The target was small ribosomal subunit protein uS15.

Target sequence: MPLSKEQKQEVMEKYKLHEHDTGSPEVQIAILTEKIKQLNEHLKTHQQDHASRRGLLKMVGKRRGLLNYLKSNSADRYLELIKKLGLRK

Starting minibinder: NEERKQLKEDMKLYKKLKKETLAEIKEIKKIGGDPEEAKEYSAIYREDLKIMEKLEKQVAKKQ

The two are predicted to dock like this:
Amino acid sequence: MPLSKEQKQEVMEKYKLHEHDTGSPEVQIAILTEKIKQLNEHLKTHQQDHASRRGLLKMVGKRRGLLNYLKSNSADRYLELIKKLGLRK
Amino acid sequence: NEERKQLKEDMKLYKKLKKETLAEIKEIKKIGGDPEEAKEYSAIYREDLKIMEKLEKQVAKKQ
């Protein structure tokens, strides 16, 4: 299931680094985290949806790549982000 | 067939990502030093483990 426009905008506002931030690693990782959550819920009742299962796997992999990138560029930003994502659960 | 090949490739990717996620959780425990902080920092990766284990079981059932 894709994020609604409102859900995406809420995530962007919460994680943006500055007013016009639409593409930072933090924003991208946060958006993927919400997409992963929603698709994981979808698959609980649609286990035969192999396309969505592959999509979920690809999103987890993509987010991992972005997390690794952020970690290598700034340990402080990385730790701040993963703590923020974990606490909001 | 094509479906079986795809499931096999998916299973390999699940295992790779699971291994990497476990490794990162171990790294986080070293940075935190404090068990409470380590749990907070690793929470998102622990959720990823649950997702990957569930998907792994679903793929295995199809084989």
């Amino acid at each position: 299931m894709p994020l609604s426009k409102e859900q995406k905008q809420e995530v962007m506002e919460k994680y943006k680094l500055h007013e016009h931030d639409t593409g930072s690693p933090e924003v991208q990782i946060a958006i993927l985290t919400e997409k992963i959550k929603q698709l994981n819920e979808h698959l609980k009742t649609h286990q035969q949806d192999h396309a969505s299962r592959r999509g979920l796997l690809k999103m987890v992999g993509k987010r991992r790549g972005l997390l690794n990138y952020l970690k290598s560029n700034s340990a402080d930003r990385y730790l701040e982000l993963i703590k923020k994502l974990g606490l909001r659960k | 067939n094509e479906e079986r090949k795809q499931l096999k490739e998916d299973m390999k990717l699940y295992k790779k990502l699971k291994k990497e996620t476990l490794a990162e959780i171990k790294e986080i425990k070293k940075i935190g030093g404090d068990p409470e902080e380590a749990k907070e920092y690793s929470a998102i990766y622990r959720e990823d483990l649950k997702i990957m284990e569930k998907l792994e079981k679903q793929v295995a059932k199809k084989q």

Every structure and outcome here reflects a computational model's view of the interface, and none was measured in the lab.

## Mutant 1: E20A, K62T

E20A and K62T were tried on the starting sequence, the first working design; predicted binding held about steady. Binder Glu20 had only grazed target Arg64, whereas Ala20 made a backbone hydrogen bond with it. Binder Lys62 had rested against target His50, and the shorter Thr62 just brushed His50 and Arg53. Gain and loss may have cancelled, and neither mutation was kept.

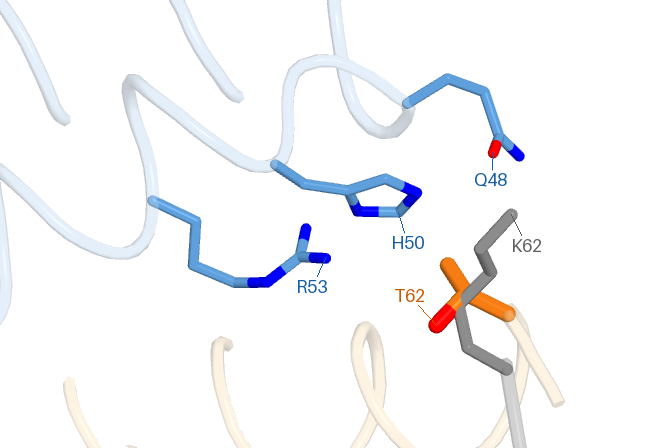
K62T near target Gln48, His50 and Arg53, with the old side chain gray, the new one orange and target residues blue. These views use one predicted model apiece and draw its polar contacts as dashes; the text goes by what most predictions agree on, which may be fewer bonds.

## Mutant 2: D48R, Q58N

D48R with Q58N was predicted to strongly disfavor complex formation, and the pair was dropped. On the binder's second helix, Asp48 had formed a salt bridge with target Arg63, and Gln58 had touched target Gln47. The mutant could not be placed reliably. Repulsion between two arginines was a plausible cause, but Q58N could also have contributed.

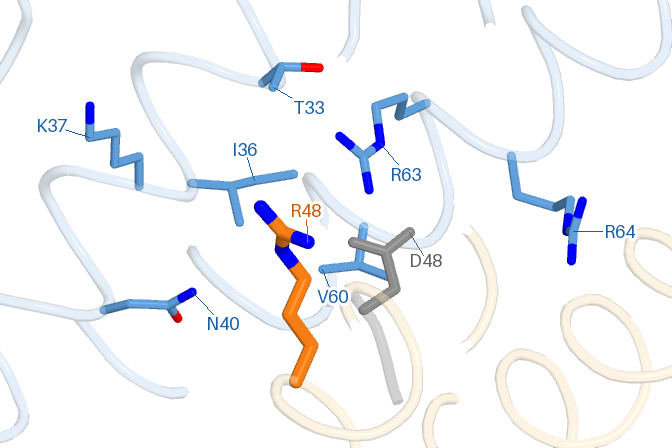
D48R with target Arg63 and surrounding residues, including Ile36, Asn40 and Val60.

## Mutant 3: E47K, K62D

E47K plus K62D was flagged as raising predicted affinity, and this mutant became the working design. Binder Glu47 had lacked a steady partner, while Lys47 hydrogen-bonded to the backbone of target Arg88. Near the binder's C-terminus, Asp62 replaced lysine's packing on target His50 with a hydrogen bond and added a salt bridge to target Arg53. An acid probably suited that basic patch better, though either charge reversal could have driven the gain.

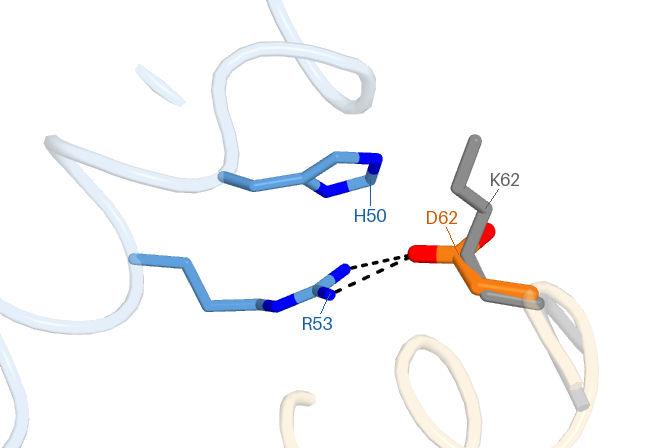
K62D beside target His50 and Arg53.

## Mutant 4: L13V, T21R

For the L13V and T21R mutant, the modelled interface bound far worse, and both mutations were discarded. On the binder's first helix, Leu13 had lain against target Leu57 and Lys58, and Thr21 had hydrogen-bonded to target Arg64. No dependable binding arrangement emerged. Valine may have been too short to preserve the packing, or the new arginine may have repelled Arg64.

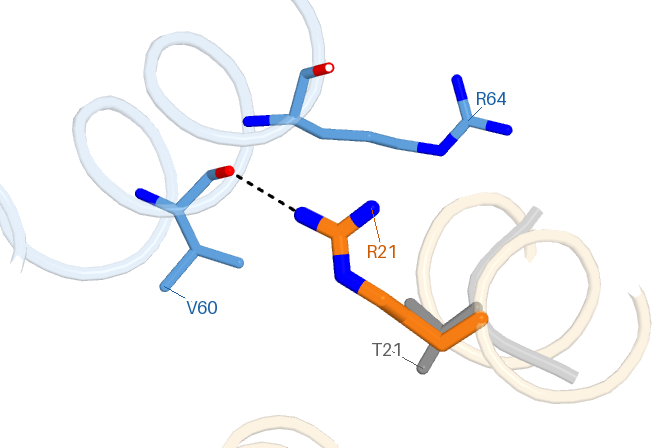
T21R beside target Val60 and Arg64.

## Mutant 5: I31V, Y41R

By the model's reckoning, the I31V and Y41R mutant bound about as well as the working design, which stayed in place. Shortening binder Ile31 lost its contact with target Leu79. Binder Arg41 preserved tyrosine's packing against target Leu79, Ile82 and Lys83 and added a hydrogen bond to the Leu79 backbone. Arginine's long aliphatic stem apparently could stand in for the ring.

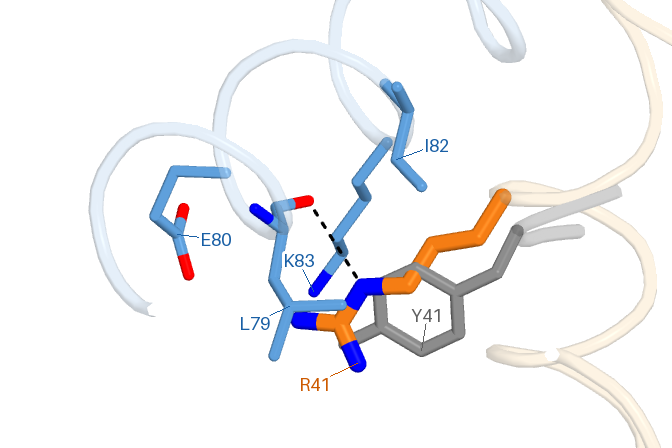
Y41R among target Leu79, Glu80, Ile82 and Lys83.

## Mutant 6: E20R, Q58N

E20R and Q58N were tried together; binding dropped sharply, per the model, and neither was kept. Binder Glu20 had lightly touched target Arg64, and Gln58 had by now settled against target Arg53. The mutant's position on the target was uncertain. Binder Arg20 may have repelled Arg64, but Q58N had also been present in mutant 2 and could have explained both losses.

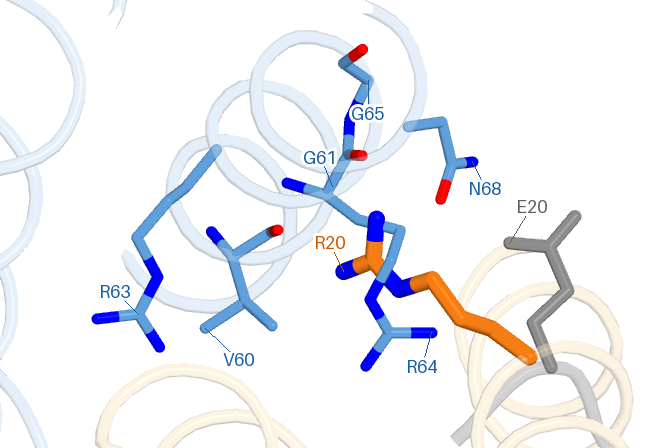
E20R, with the mutant overlaid on the earlier design's pose, near target Gly61, Arg64 and Asn68.

## Mutant 7: A43T, Y45L

A43T with Y45L likely disfavored complex formation by a wide margin, according to the prediction, and was set aside. Binder residue 43 met target Gly86 as either alanine or threonine. Binder Tyr45 had nestled among target Arg64, Leu67, Tyr78 and Ile82 and hydrogen-bonded to Tyr78, whereas Leu45 scarcely reached Arg64 and Tyr78. Losing the broad ring and its hydroxyl seemed the likelier cause, although Y45L was not tested alone.

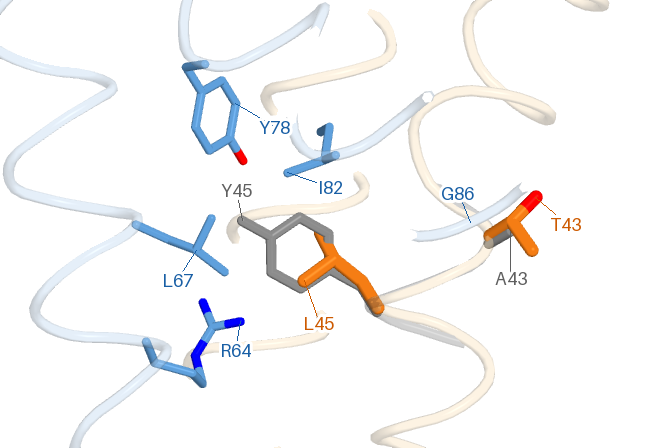
Y45L and A43T with target Arg64, Leu67, Tyr78, Ile82 and Gly86.

## Mutant 8: I44P, I51M

I44P plus I51M was flagged as lowering predicted affinity and was not adopted. Binder Pro44 kept isoleucine's contacts with target Ile82 and Leu85 but traded Arg63 for Gly86. Binder Met51 added a contact with target Ile36. Proline cannot donate a backbone hydrogen bond, so it may have unsettled the second helix enough to outweigh any benefit from methionine.

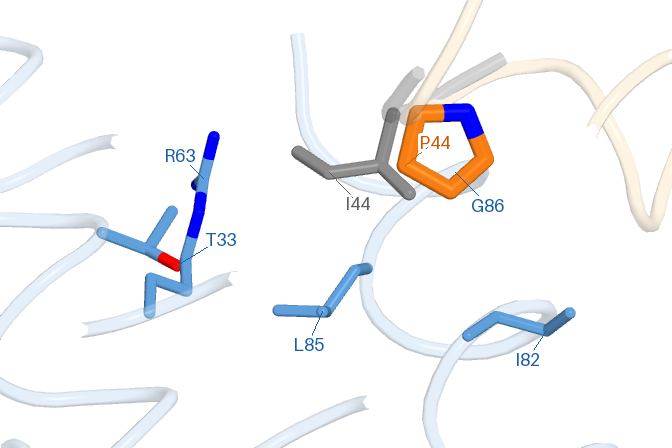
I44P near target Arg63, Ile82, Leu85 and Gly86.

## Mutant 9: I51M, V59Q

For the I51M and V59Q mutant, the interface was predicted to bind better, and both mutations entered the working design. Binder Ile51 had contacted target Asn40 and Leu56, and the longer, flexible methionine reached Ile36 as well. Binder residue 59 only skimmed target Arg53 before and after. The added hydrophobic packing was the more visible explanation, though the two mutations were not separated.

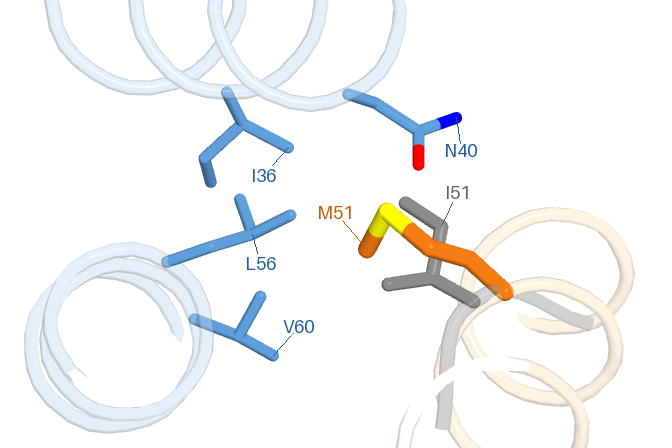
I51M among target Ile36, Asn40, Leu56 and Val60.

## Mutant 10: Q6D, Y41A

As the model saw it, the Q6D and Y41A mutant was a weaker binder than the working design, so it was dropped. Binder residue 6 stayed against target Arg54. Binder Tyr41 had covered target Leu79, Ile82 and Lys83, but alanine reached only Ile82. Together with the tolerance of arginine, this suggested that position 41 needed a large side chain, without ruling out a cost from Q6D.

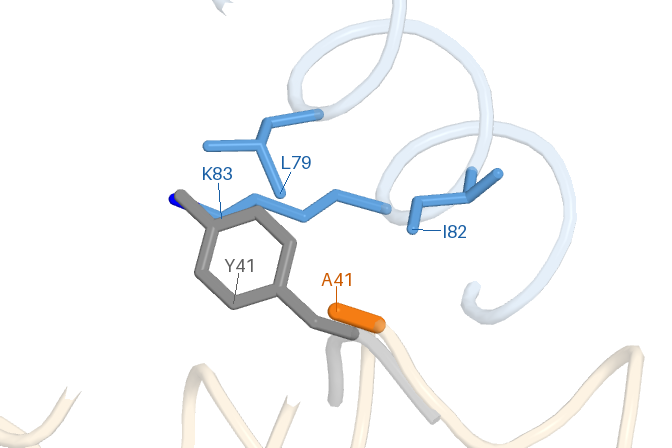
Y41A facing target Leu79, Ile82 and Lys83.

## Mutant 11: Y14L, Q59V

Y14L and Q59V were tried next; computed binding rose, and both were carried forward. Binder Leu14 sat against target Leu57 as tyrosine had, perhaps with a better aliphatic fit. The restored binder Val59 leaned on target Arg53, which glutamine had hardly touched, and binder Gln6 gained a hydrogen bond to target Arg54. Either mutation could have been responsible.

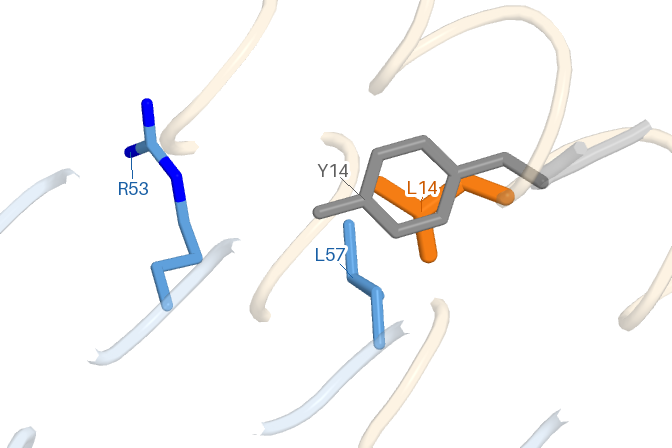
Y14L beside target Arg53 and Leu57.

## Mutant 12: K54Q, L55E

K54Q with L55E was expected to leave complex formation essentially unaffected, and the working design stood. Binder residue 54 had no lasting target contact in either form. Binder Leu55 had pressed against target Arg53 and Leu56, while Glu55 made only glancing contacts with those residues, Asn40 and Leu43. Leucine's packing here therefore seemed dispensable.

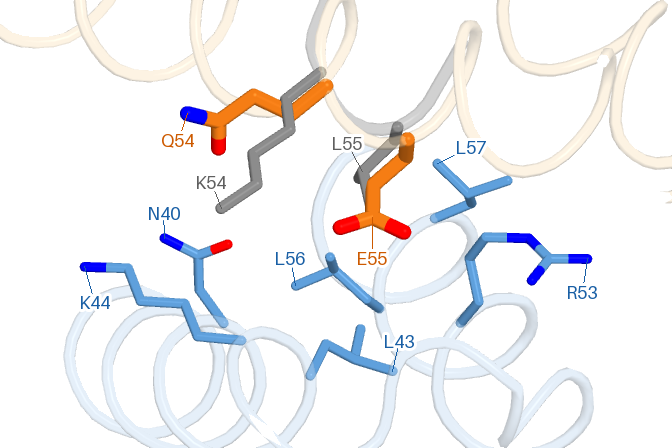
L55E and K54Q near target Asn40, Leu43, Arg53 and Leu56.

## Mutant 13: G32I, L55G

G32I plus L55G registered as a gain in predicted affinity and became the working design. Binder residue 32 made no steady target contact before or after, and Gly55 gave up leucine's packing for a faint touch on target Arg53. Elsewhere, binder Leu7 and Leu17 gained contacts with target His50 and Leu57, respectively, while binder Asp62 lost its salt bridge to Arg53. The binder may have settled differently, but the contacts did not clearly explain the improvement.

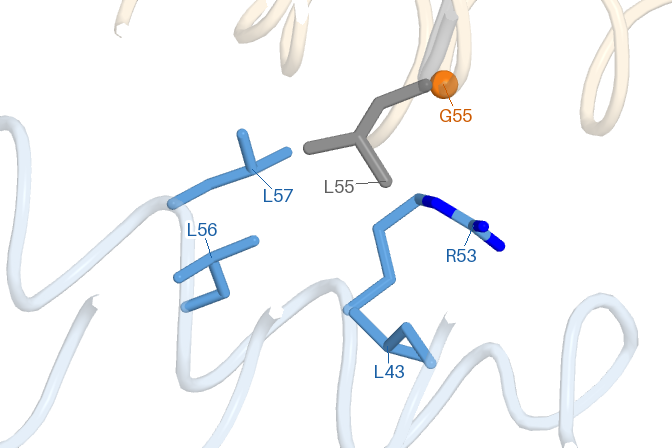
L55G near target Leu43, Arg53, Leu56 and Leu57.

## Mutant 14: L7Q, M51L

For the L7Q and M51L mutant, the computed interface bound much worse, and neither mutation was retained. Binder Gln7 lost leucine's contact with target His50. Binder Leu51 touched only target Asn40, where methionine had also reached Ile36 and Leu56. This fitted a preference for a long, unbranched side chain at 51, although the loss at 7 may have mattered too.

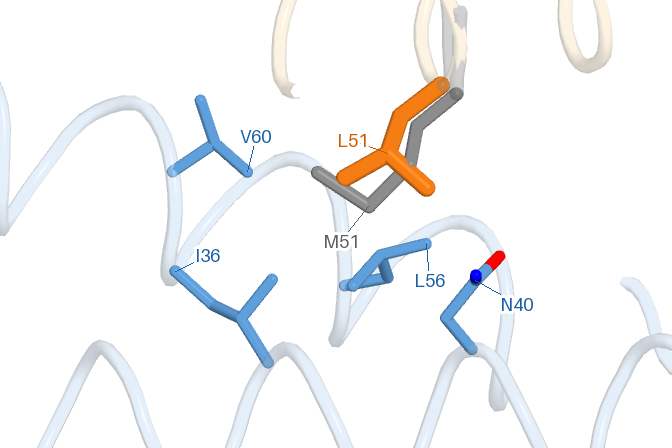
M51L among target Ile36, Asn40, Leu56 and Val60.

## Mutant 15: I31K, I44L

By the model's estimate, the I31K and I44L mutant roughly matched the working design and did not replace it. Binder Lys31 just reached target Leu79, where isoleucine no longer made steady contact. Binder Leu44 held on to target Arg63 and Leu85 but lost Ile82, suggesting that isoleucine's exact shape was not essential.

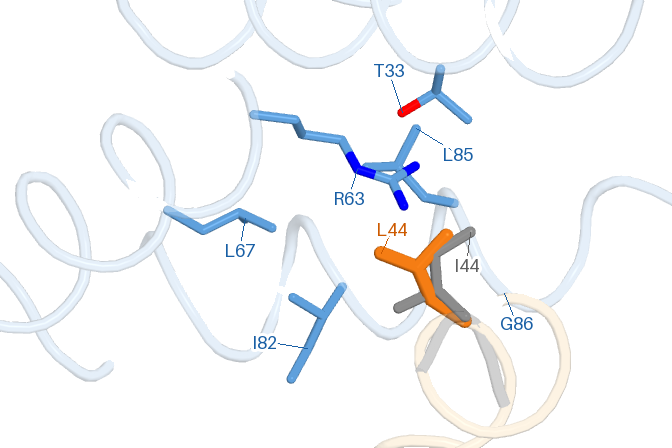
I44L near target Arg63, Leu67, Ile82 and Leu85.

## Mutant 16: Q6M, I44Q

Q6M and I44Q were tried; modelled binding stayed about level, and neither was kept. Binder Gln6 had packed against and hydrogen-bonded to target Arg54, while Met6 made a backbone hydrogen bond there and rested on target His50. Of isoleucine's partners, binder Gln44 retained only target Leu85. Position 44 thus appeared to accept a polar, helix-compatible residue, unless Met6 masked a loss.

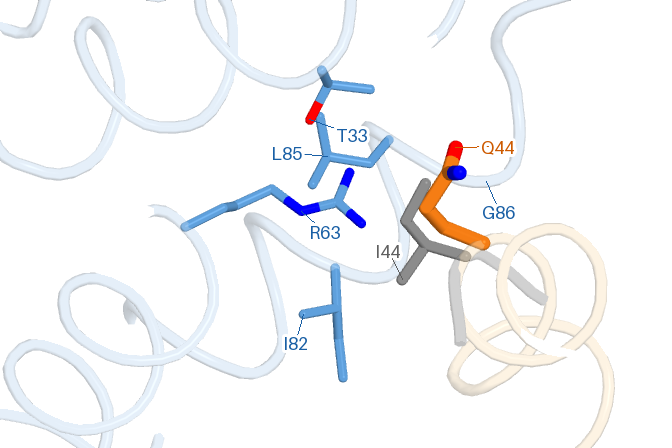
I44Q near target Arg63, Ile82, Leu85 and Gly86.

## Overall best design

Mutant 13 ranked highest, with predicted binding far better than that of the start. It carried Y14L, G32I, E47K, I51M, L55G and K62D.

Final sequence: NEERKQLKEDMKLLKKLKKETLAEIKEIKKIIGDPEEAKEYSAIYRKDLKMMEKGEKQVAKDQ

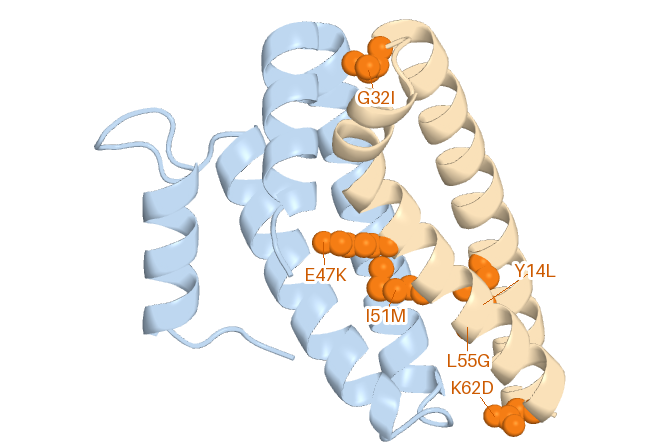
The whole final complex, with the target pale blue, the binder pale orange and side chains that differ from the start as orange spheres.

## What the predictions favored

Because mutations came in pairs, these preferences remained inferences. On the binder's second helix, the predictions favored tyrosine at 45 against target Arg64, Leu67, Tyr78 and Ile82, a large side chain at 41 across target Leu79, Ile82 and Lys83, and methionine at 51 reaching target Ile36 and Leu56. On the first helix, they favored leucines at 13, 14 and 17 around target Leu57, and at 7 against target His50.

Binder acids complemented the basic target, with Asp10, Glu24, Glu40 and Asp48 pairing with target Arg54, Lys71, Lys83 and Arg63, respectively. Binder Lys47 and Asp62 added hydrogen bonds to the target's Arg88 backbone and His50. Binder position 44 tolerated leucine or glutamine, and 55 did not need a side chain.

The predictions argued against arginine at binder positions 20, 21 or 48, close to the target's own arginines, and against proline at 44 or asparagine at 58. They also disfavored mutants that put glutamine at 7 or shortened the packing side chains at 13, 41, 45 or 51.